# Changing a minibinder against a RimI-like acetylase

The target was a ribosomal protein S18 acetylase RimI-like enzyme from Micromonosporaceae.

Target sequence: MPETVLRPAGATDGGVIARIQLEAWRATYGHLNPAMVEGLDLDKTSENWARAATGTTHRIRVAVSDGTVIGYAVSGPPESEEPEGTGVINAVYLLPSARGIGAGRLLVEDALAGLAASGCTACMLWVAEQNPHARGFYEHLGFRYDGGRDEWRGLPIVRYRRPLAAERPLAPL

Starting minibinder, 72 residues: MPEVDLDDVDSEETRAAFLERFRRLLRSGERAEARRLGRDFAFAAWTTKSYAEEALDLIRKYFGEGALFPPN

The two are predicted to dock like this:
């Protein structure tokens, strides 16, 4: 069976990432906020992803199976109001055909490892309250609702959080 | 206070309305509301054709790069 491998996103991945994002948003938000999804511009979104892939602020990884990009994840710094040591997973999306093979778990675990390597001690994310599938996915991966609530484009969003494993202490001399 | 039309972020009118409201909210100490407005605008500008660099720079200045990515 082809193995799923992770790699950094590059500028040439902009188109495939944009298509995955658009498909996932249509499935997730199309019935909740049709206008938001209807206005998406694939070319602009592709250009934004290509640019983001060359940036240094956010870590963007793609999952590849059998030579095909099937998913991506974005992680990086929080908004400035979050406690020190907090990292964020901004996005984890997969093609529908790639669900159920563990690629989502691999992308999340890789993002958590990257945040821990950057010195983060906790990871948070926002997820739509009306997305029970995504909430269940993150709960299974050790995230818990932390009481945070907000709105995004009029949709209720809830904050989930989990600790990151502490880095091993330096070996004693 | 002018209304910010998130379905029309590519217009000069919407960009100007965002800048006026965002700055006013910050001056009045309504930081949570400014953050929410910034997050919504940055997302709309990200996914559409937009020449909103001044607005994105202002959001980045006050709330960091993390505010420029949409929620999961």
């Amino acid at each position: 069976m082809p193995e799923t491998v992770l790699r950094p996103a590059g500028a040439t991945d902009g188109g495939v990432i944009a298509r995955i994002q658009l498909e996932a948003w249509r499935a997730t938000y199309g019935h909740l906020n049709p206008a938001m999804v209807e206005g998406l511009d694939l070319d602009k979104t592709s250009e934004n992803w290509a640019r983001a892939a060359t940036g240094t602020t956010h870590r963007i990884r793609v999952a590849v199976s059998d030579g095909t990009v099937i998913g991506y994840a974005v992680s990086g710094p929080p908004e400035s109001e979050e406690p020190e040591g907090t990292g964020v997973i901004n996005a984890v999306y997969l093609l529908p055909s790639a669900r159920g093979i563990g690629a989502g778990r691999l992308l999340v675990e890789d993002a958590l490892a990257g945040l821990a390597a950057s010195g983060c001690t906790a990871c948070m994310l926002w997820v739509a309250e009306q997305n029970p599938h995504a909430r269940g996915f993150y709960e299974h991966l050790g995230f818990r609702y932390d009481g945070g609530r907000d709105e995004w484009r009029g949709l209720p969003i809830v904050r989930y959080r989990r600790p990151l494993a502490a880095e091993r202490p330096l070996a004693p001399l | 206070m002018p209304e910010v039309d998130l379905d029309d972020v590519d217009s000069e009118e919407t960009r100007a309305a965002f800048l006026e409201r965002f700055r006013r909210l910050l001056r009045s100490g309504e930081r949570a509301e400014a953050r929410r407005l910034g997050r919504d605008f940055a997302f709309a500008a990200w996914t559409t054709k937009s020449y909103a660099e001044e607005a994105l720079d202002l959001i980045r200045k006050y709330f960091g790069e993390g505010a420029l990515f949409p929620p999961n």

The site combined an acidic patch (target Glu79, Glu81 and Asp150) with aromatic surfaces (target Trp25, Trp49 and Trp152). The binder's second helix presented arginines to the acids, while its tail reached toward target Asn90 and Trp126.

All structures and binding outcomes here were computed, and none was measured. Each round changed the best binder so far, called the parent.

## Round 1: alanine 67 to arginine

Given alanine 67 to arginine, binding was expected to diminish. Ala67, in the binder's fourth helix, had only grazed target Glu79. An arginine might seem a natural partner for that acid, but it could not be placed reliably, leaving the loss unexplained. The parent was kept.

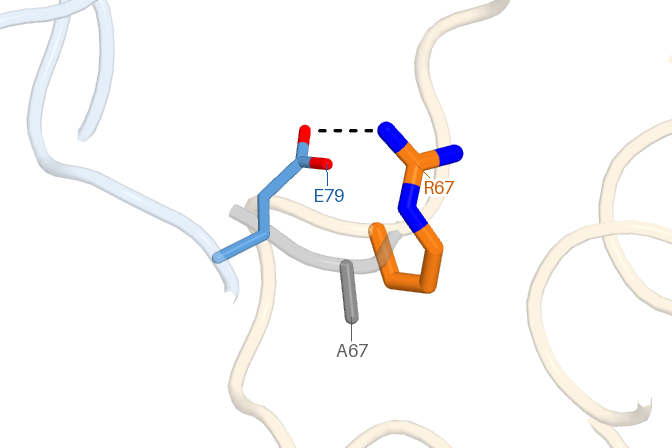
Alanine 67 to arginine beside target Glu79, with the old side chain gray, the new one orange and the target blue. These views use one predicted model apiece and draw its polar contacts as dashes; the text goes by what most predictions agree on, which may be fewer bonds.

## Round 2: phenylalanine 43 to serine

Put simply, phenylalanine 43 to serine was predicted to make the binder stick far more tightly. Phe43, in the second helix, had rested against target Trp25 and Trp152. Ser43 still touched Trp152 and hydrogen-bonded to both it and target Arg153, suggesting that a small polar group suited this spot better than a bulky ring.

The binder's tail also gained hydrogen bonds, while its Leu6 and Asp7 lost their hold on target Arg153. This design became the parent.

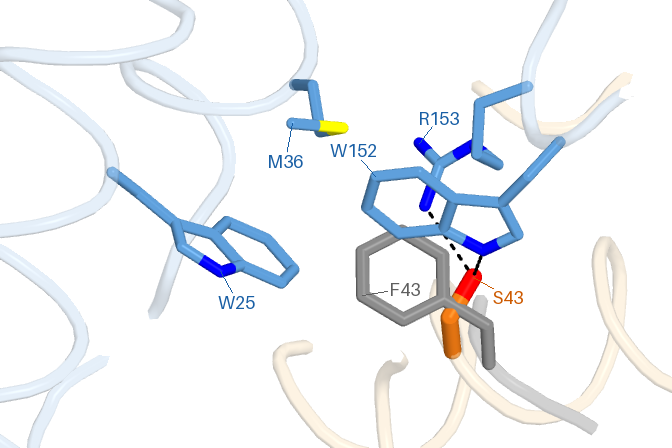
Phenylalanine 43 to serine, with target Trp25, Met36, Trp152 and Arg153.

## Round 3: threonine 48 to serine

With threonine 48 to serine, predicted binding improved over the parent. Both versions of this loop residue merely brushed target Asp41 and Lys44, so direct contacts explained little. Nearby, binder Tyr51 settled against target Arg51 and binder Ser50 lost a hydrogen bond to target Lys44. Removing threonine's methyl group may have let the loop adjust. The change was carried forward.

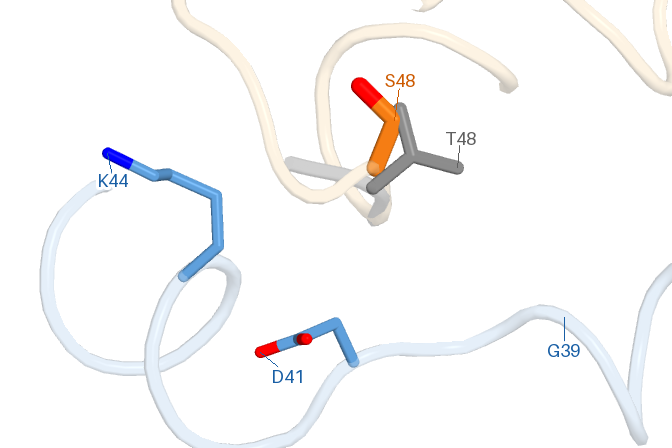
Threonine 48 to serine, with target Gly39, Asp41 and Lys44.

## Round 4: alanine 44 to lysine

Alanine 44 to lysine was expected to leave the complex about as stable as before. On the second helix, alanine had scarcely reached target Arg153. Lysine lay against it and hydrogen-bonded to the backbone of target Glu38, but bringing positive charges together may have cancelled the benefit. Alanine stayed.

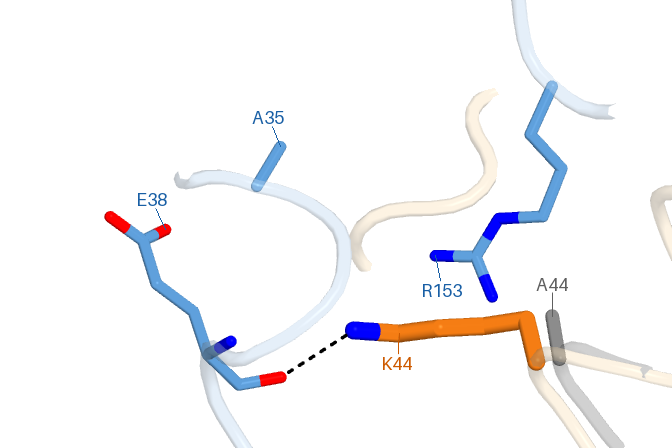
Alanine 44 to lysine, with target Ala35, Glu38 and Arg153.

## Round 5: aspartate 7 to lysine, arginine 35 to glutamate, threonine 47 to tyrosine

Modelled binding by this triple variant trailed that of the parent. Binder position 7 remained at the fringe of target Ala35. Binder Arg35 had leaned on target Glu81, whereas Glu35 put a negative charge near target Glu79. At binder position 47, tyrosine kept contact with target Trp25 and traded target Leu40 for Gln21 and Thr45.

Repulsion at the acidic patch was a plausible cause, though no change was tested alone. All three were dropped.

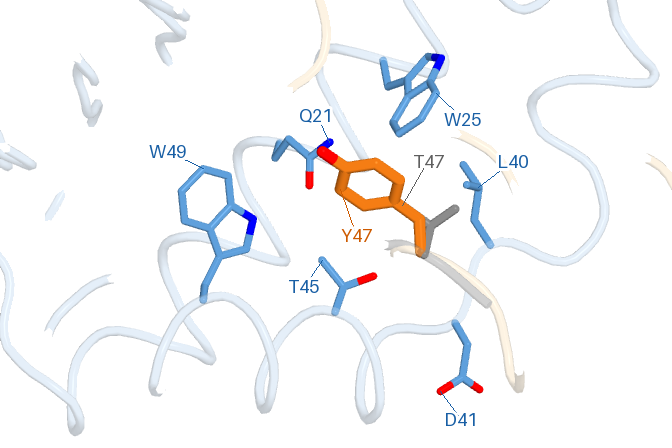
Threonine 47 to tyrosine, with target Gln21, Trp25, Leu40, Asp41, Thr45 and Trp49.

## Round 6: aspartate 57 to glutamate

The binder was altered from aspartate 57 to glutamate, and its predicted grip stayed about the same. Neither residue made lasting contact with the target from the third helix, and the charge was conserved, so little effect was unsurprising. The parent stood.

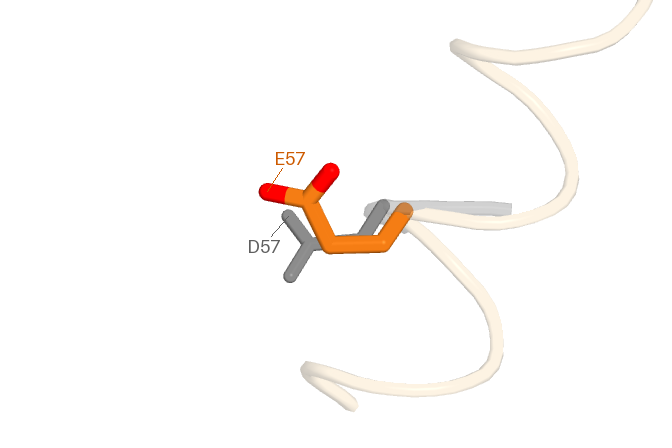
Aspartate 57 to glutamate, with no target residue close enough to draw.

## Round 7: arginine 36 to histidine

Given arginine 36 to histidine, weaker binding was expected. Arg36, in the second helix, had formed a salt bridge with target Asp150. Histidine replaced it with a hydrogen bond and also engaged target Glu151. Being shorter and mostly neutral, it probably could not match arginine's attraction to the acid. Arginine was retained.

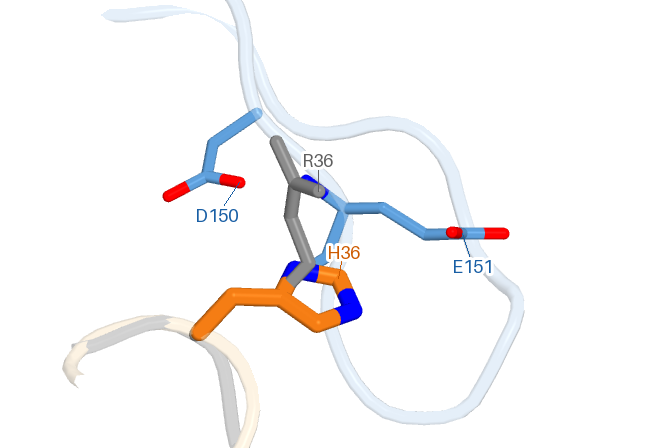
Arginine 36 to histidine, with target Asp150 and Glu151.

## Round 8: proline 70 to glycine

Proline 70 to glycine left the modelled binder sticking much as before. Pro70, in the tail, had rested on target Trp25, while glycine only skimmed target Asn90 and Trp152. New contacts elsewhere, including binder Thr47 against target Leu22, may have compensated. The change was not adopted in this round.

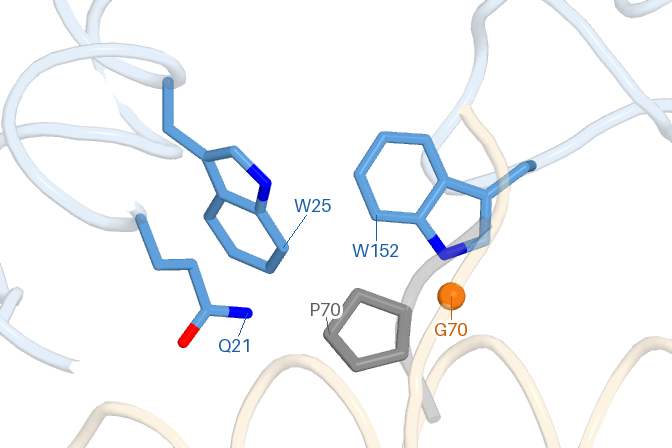
Proline 70 to glycine, with target Gln21, Trp25 and Trp152.

## Round 9: aspartate 7 to histidine, serine 48 to threonine, lysine 49 to glutamate

With these three loop changes, computed binding deteriorated. Binder His7 made firmer contact with target Ala35, and Thr48 remained peripheral. Binder Lys49 had lain against target Asp41, a contact that the negatively charged Glu49 gave up. Restoring threonine undid the favorable change of round 3, and the charge reversal may have added to the cost. The parent was kept.

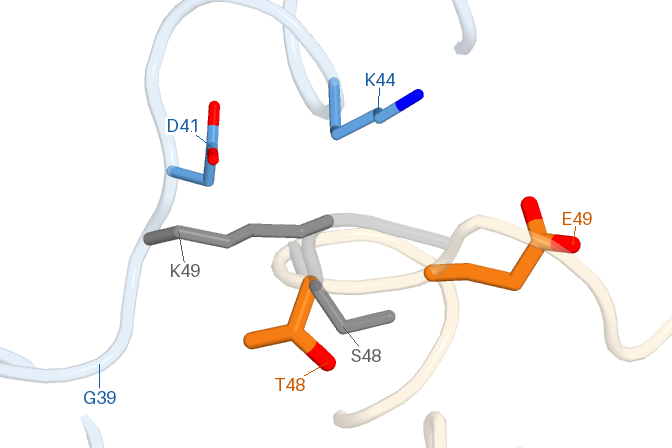
Serine 48 to threonine and lysine 49 to glutamate, with target Gly39, Asp41 and Lys44.

## Round 10: arginine 36 to phenylalanine

Arginine 36 to phenylalanine was expected to weaken the complex greatly. The ring lay against target Glu151 but offered nothing in place of the salt bridge to target Asp150. Together with round 7, this suggested an order of preference beside that acid: a positive charge, then a hydrogen-bonding group, then a nonpolar ring. The change was discarded.

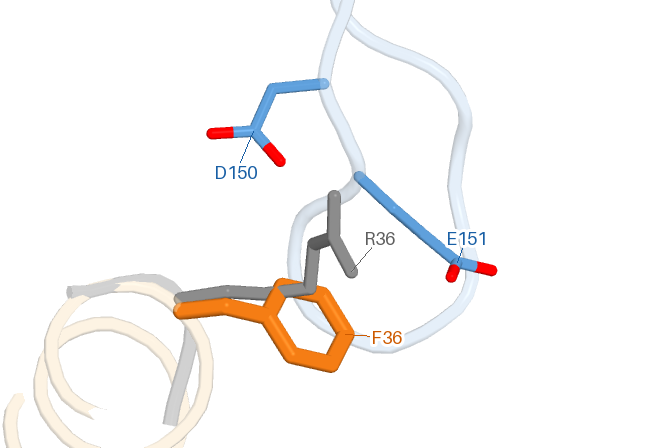
Arginine 36 to phenylalanine, with target Asp150 and Glu151.

## Round 11: proline 70 to glutamate

Predicted binding by the proline 70 to glutamate variant fell far behind the parent's. Glutamate kept proline's contact with target Trp25, added target Tyr93 and Trp152, and hydrogen-bonded to target Gln21. Those additions may not have repaid the cost of stripping water from a charge among aromatic rings. Proline stayed.

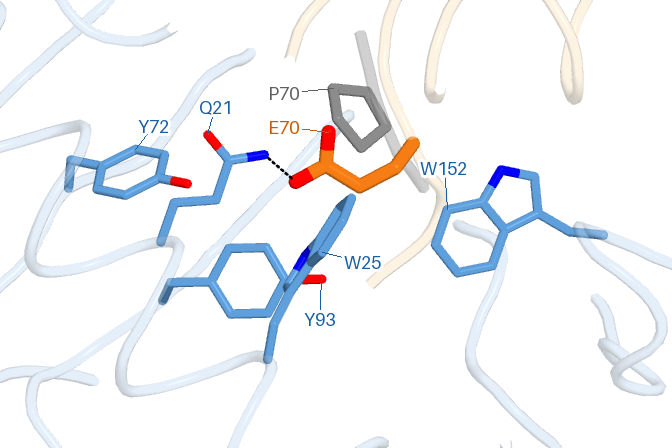
Proline 70 to glutamate, with target Gln21, Trp25, Tyr72, Tyr93 and Trp152.

## Round 12: proline 70 to lysine

Changing proline 70 to lysine loosened the binder's predicted grip. Lysine lost the contact with target Trp25 and only brushed target Asn90 and Trp152. Since glycine had tolerated a similar loss and glutamate had also fared poorly, the likelier problem was a long, charged side chain of either sign. The parent stood.

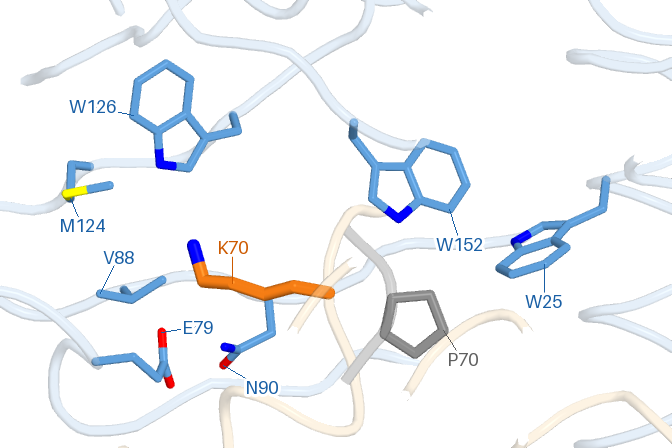
Proline 70 to lysine, with target residues including Trp25, Asn90, Trp126 and Trp152.

## Round 13: leucine 6 to tryptophan, phenylalanine 63 to histidine, asparagine 72 to isoleucine

Given these three changes, binding was expected to decline. Binder position 6 still hardly reached target Arg153, while His63, in the third helix, gained hydrogen bonds to target Ser80 and Glu81. At the binder's tip, Asn72 had hydrogen-bonded to target Tyr29, Asn90, Val92, Trp126 and Tyr138. Isoleucine exchanged that network for contact with aromatic rings and a backbone hydrogen bond to target Tyr93.

Losing the network may have outweighed the gains, although the effects could not be separated. None of the changes was kept.

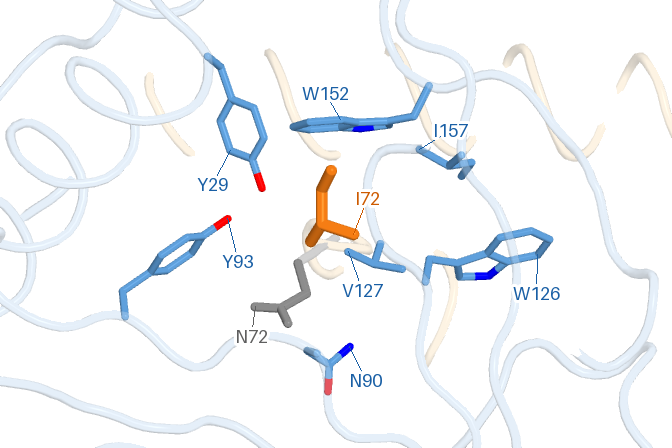
Asparagine 72 to isoleucine, with target residues including Tyr29, Asn90, Tyr93, Trp126 and Trp152.

## Round 14: leucine 6 to glutamate, aspartate 40 to glutamate, lysine 49 to arginine

Together, these changes were predicted to make the binder stick less tightly. Binder position 6 lost its faint contact with target Arg153. In the second helix, Glu40 preserved aspartate's hydrogen bond to the Arg153 backbone and also reached target Trp152, while binder Ser43 stopped resting on that ring. Binder Arg49 lost lysine's contact with target Asp41.

The longer side chains may have disturbed the fit, but no single change could be blamed. The parent was retained.

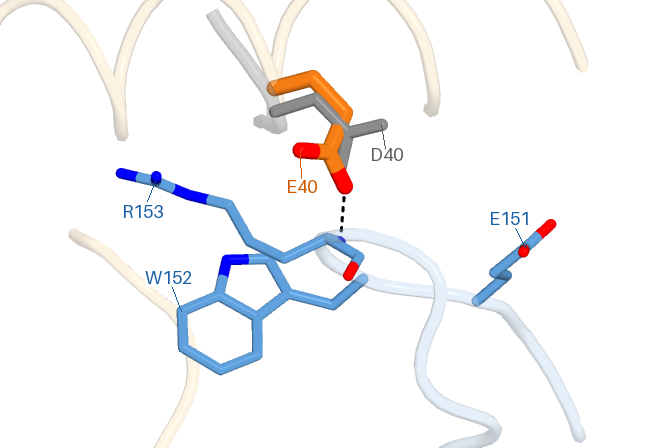
Aspartate 40 to glutamate, with target Glu151, Trp152 and Arg153.

## Round 15: aspartate 8 to asparagine, isoleucine 59 to valine, proline 70 to glycine

With this combination, computed binding improved over the parent. Binder positions 8, in a loop, and 59, in the third helix, had no lasting target contact before or after. Gly70 only grazed target Trp25, where proline had rested. Elsewhere, binder Thr47 gained contacts with target Leu22 and Thr45, while binder Ser43 lost its hydrogen bond to target Arg153.

Glycine alone had made little difference, so the gain presumably needed one or both of the other changes, for reasons the contacts did not reveal. All three were carried forward.

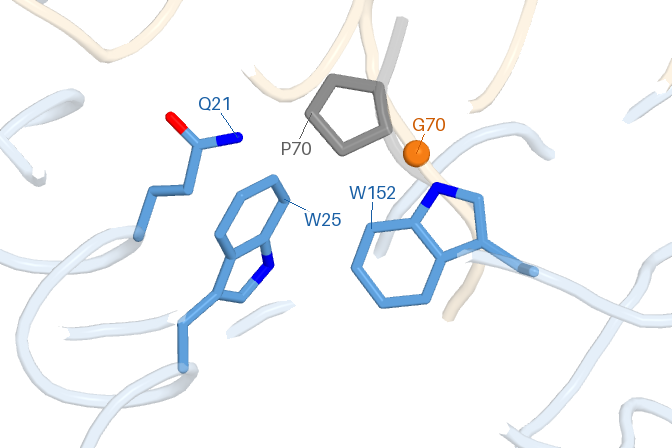
Proline 70 to glycine, with target Gln21, Trp25 and Trp152.

## Round 16: alanine 44 to proline

Alanine 44 to proline was expected to weaken the complex severely. Proline made fuller contact with target Arg153 than alanine had, but binder Asn72 lost a hydrogen bond to target Trp126. Proline lacks the backbone hydrogen that helices rely on, and lysine had been tolerated here, so strain in the second helix was a likelier cause than size. Alanine stayed.

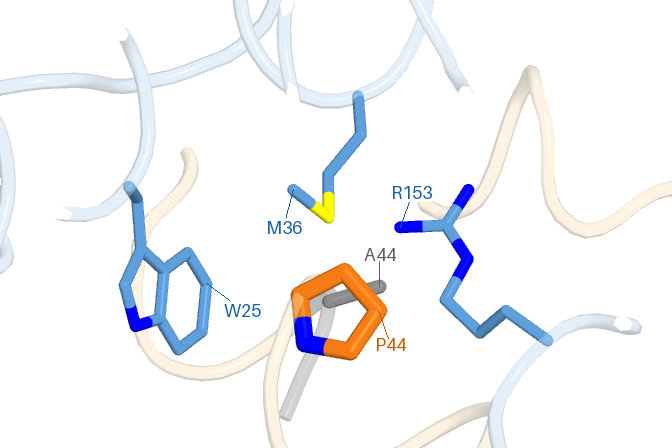
Alanine 44 to proline, with target Trp25, Met36 and Arg153.

## Round 17: tryptophan 46 to isoleucine

Modelled binding by the tryptophan 46 to isoleucine variant fell short of the parent's. Trp46, in the second helix, had lain against target Asn48 and Trp49. Isoleucine kept the contacts with Asn48 but no longer reached Trp49, suggesting that the broad ring mattered more than hydrophobicity alone. The change was dropped.

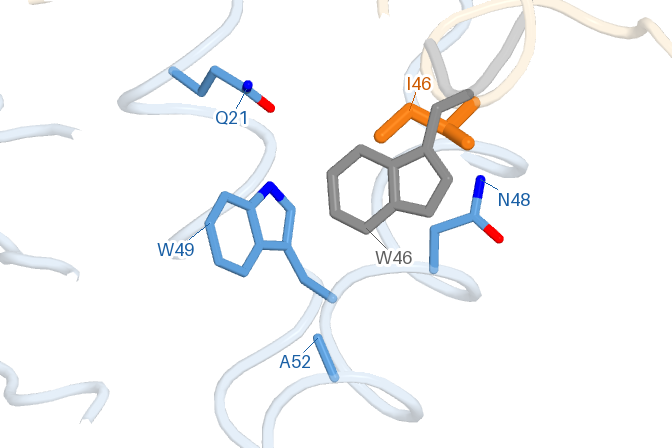
Tryptophan 46 to isoleucine, with target Gln21, Asn48, Trp49 and Ala52.

## The resulting design

The best design came from round 15. It carried aspartate 8 to asparagine, phenylalanine 43 to serine, threonine 48 to serine, isoleucine 59 to valine and proline 70 to glycine. It was predicted to bind far better than the start, with a confidently modelled interface.

Final sequence: MPEVDLDNVDSEETRAAFLERFRRLLRSGERAEARRLGRDFASAAWTSKSYAEEALDLVRKYFGEGALFGPN

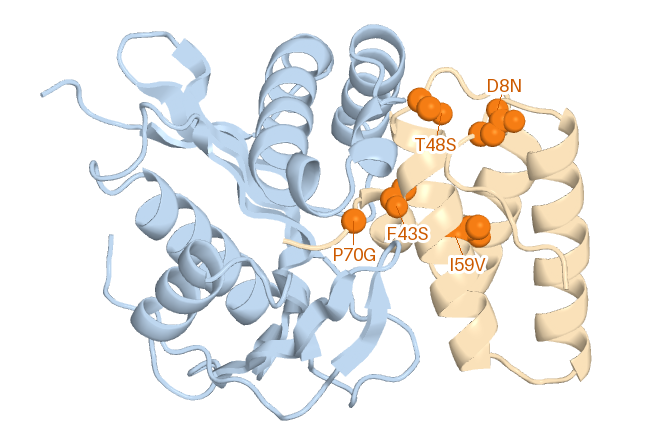
The final complex, with the target pale blue, the binder pale orange and the changed side chains as orange spheres.

## What this target wants from a binder

The predictions favored positive charge facing target Glu79, Glu81 and Asp150, supplied by binder Arg31, Arg35, Arg36 and Arg39, with the clearest evidence for Arg36. Further along that helix, they favored small, polar Ser43 beside target Trp152 and broad, aromatic Trp46 against target Trp49. In the following loop, serine was preferred to threonine at position 48. Binder Asp40, Thr47 and Lys49 also carried contacts, but were changed only in combinations.

In the binder's tail, Phe69 and Pro71 supplied nonpolar contact, though neither was varied, and Asn72 held a hydrogen-bond network that appeared worth preserving. Position 70 accepted compact, uncharged proline or glycine.

The predictions disfavored removing the charge at binder position 36, placing proline at 44, replacing the ring at 46 with isoleucine, and putting a long, charged side chain at 70. More tentatively, they argued against acids at 35 or 49 and a nonpolar residue at 72.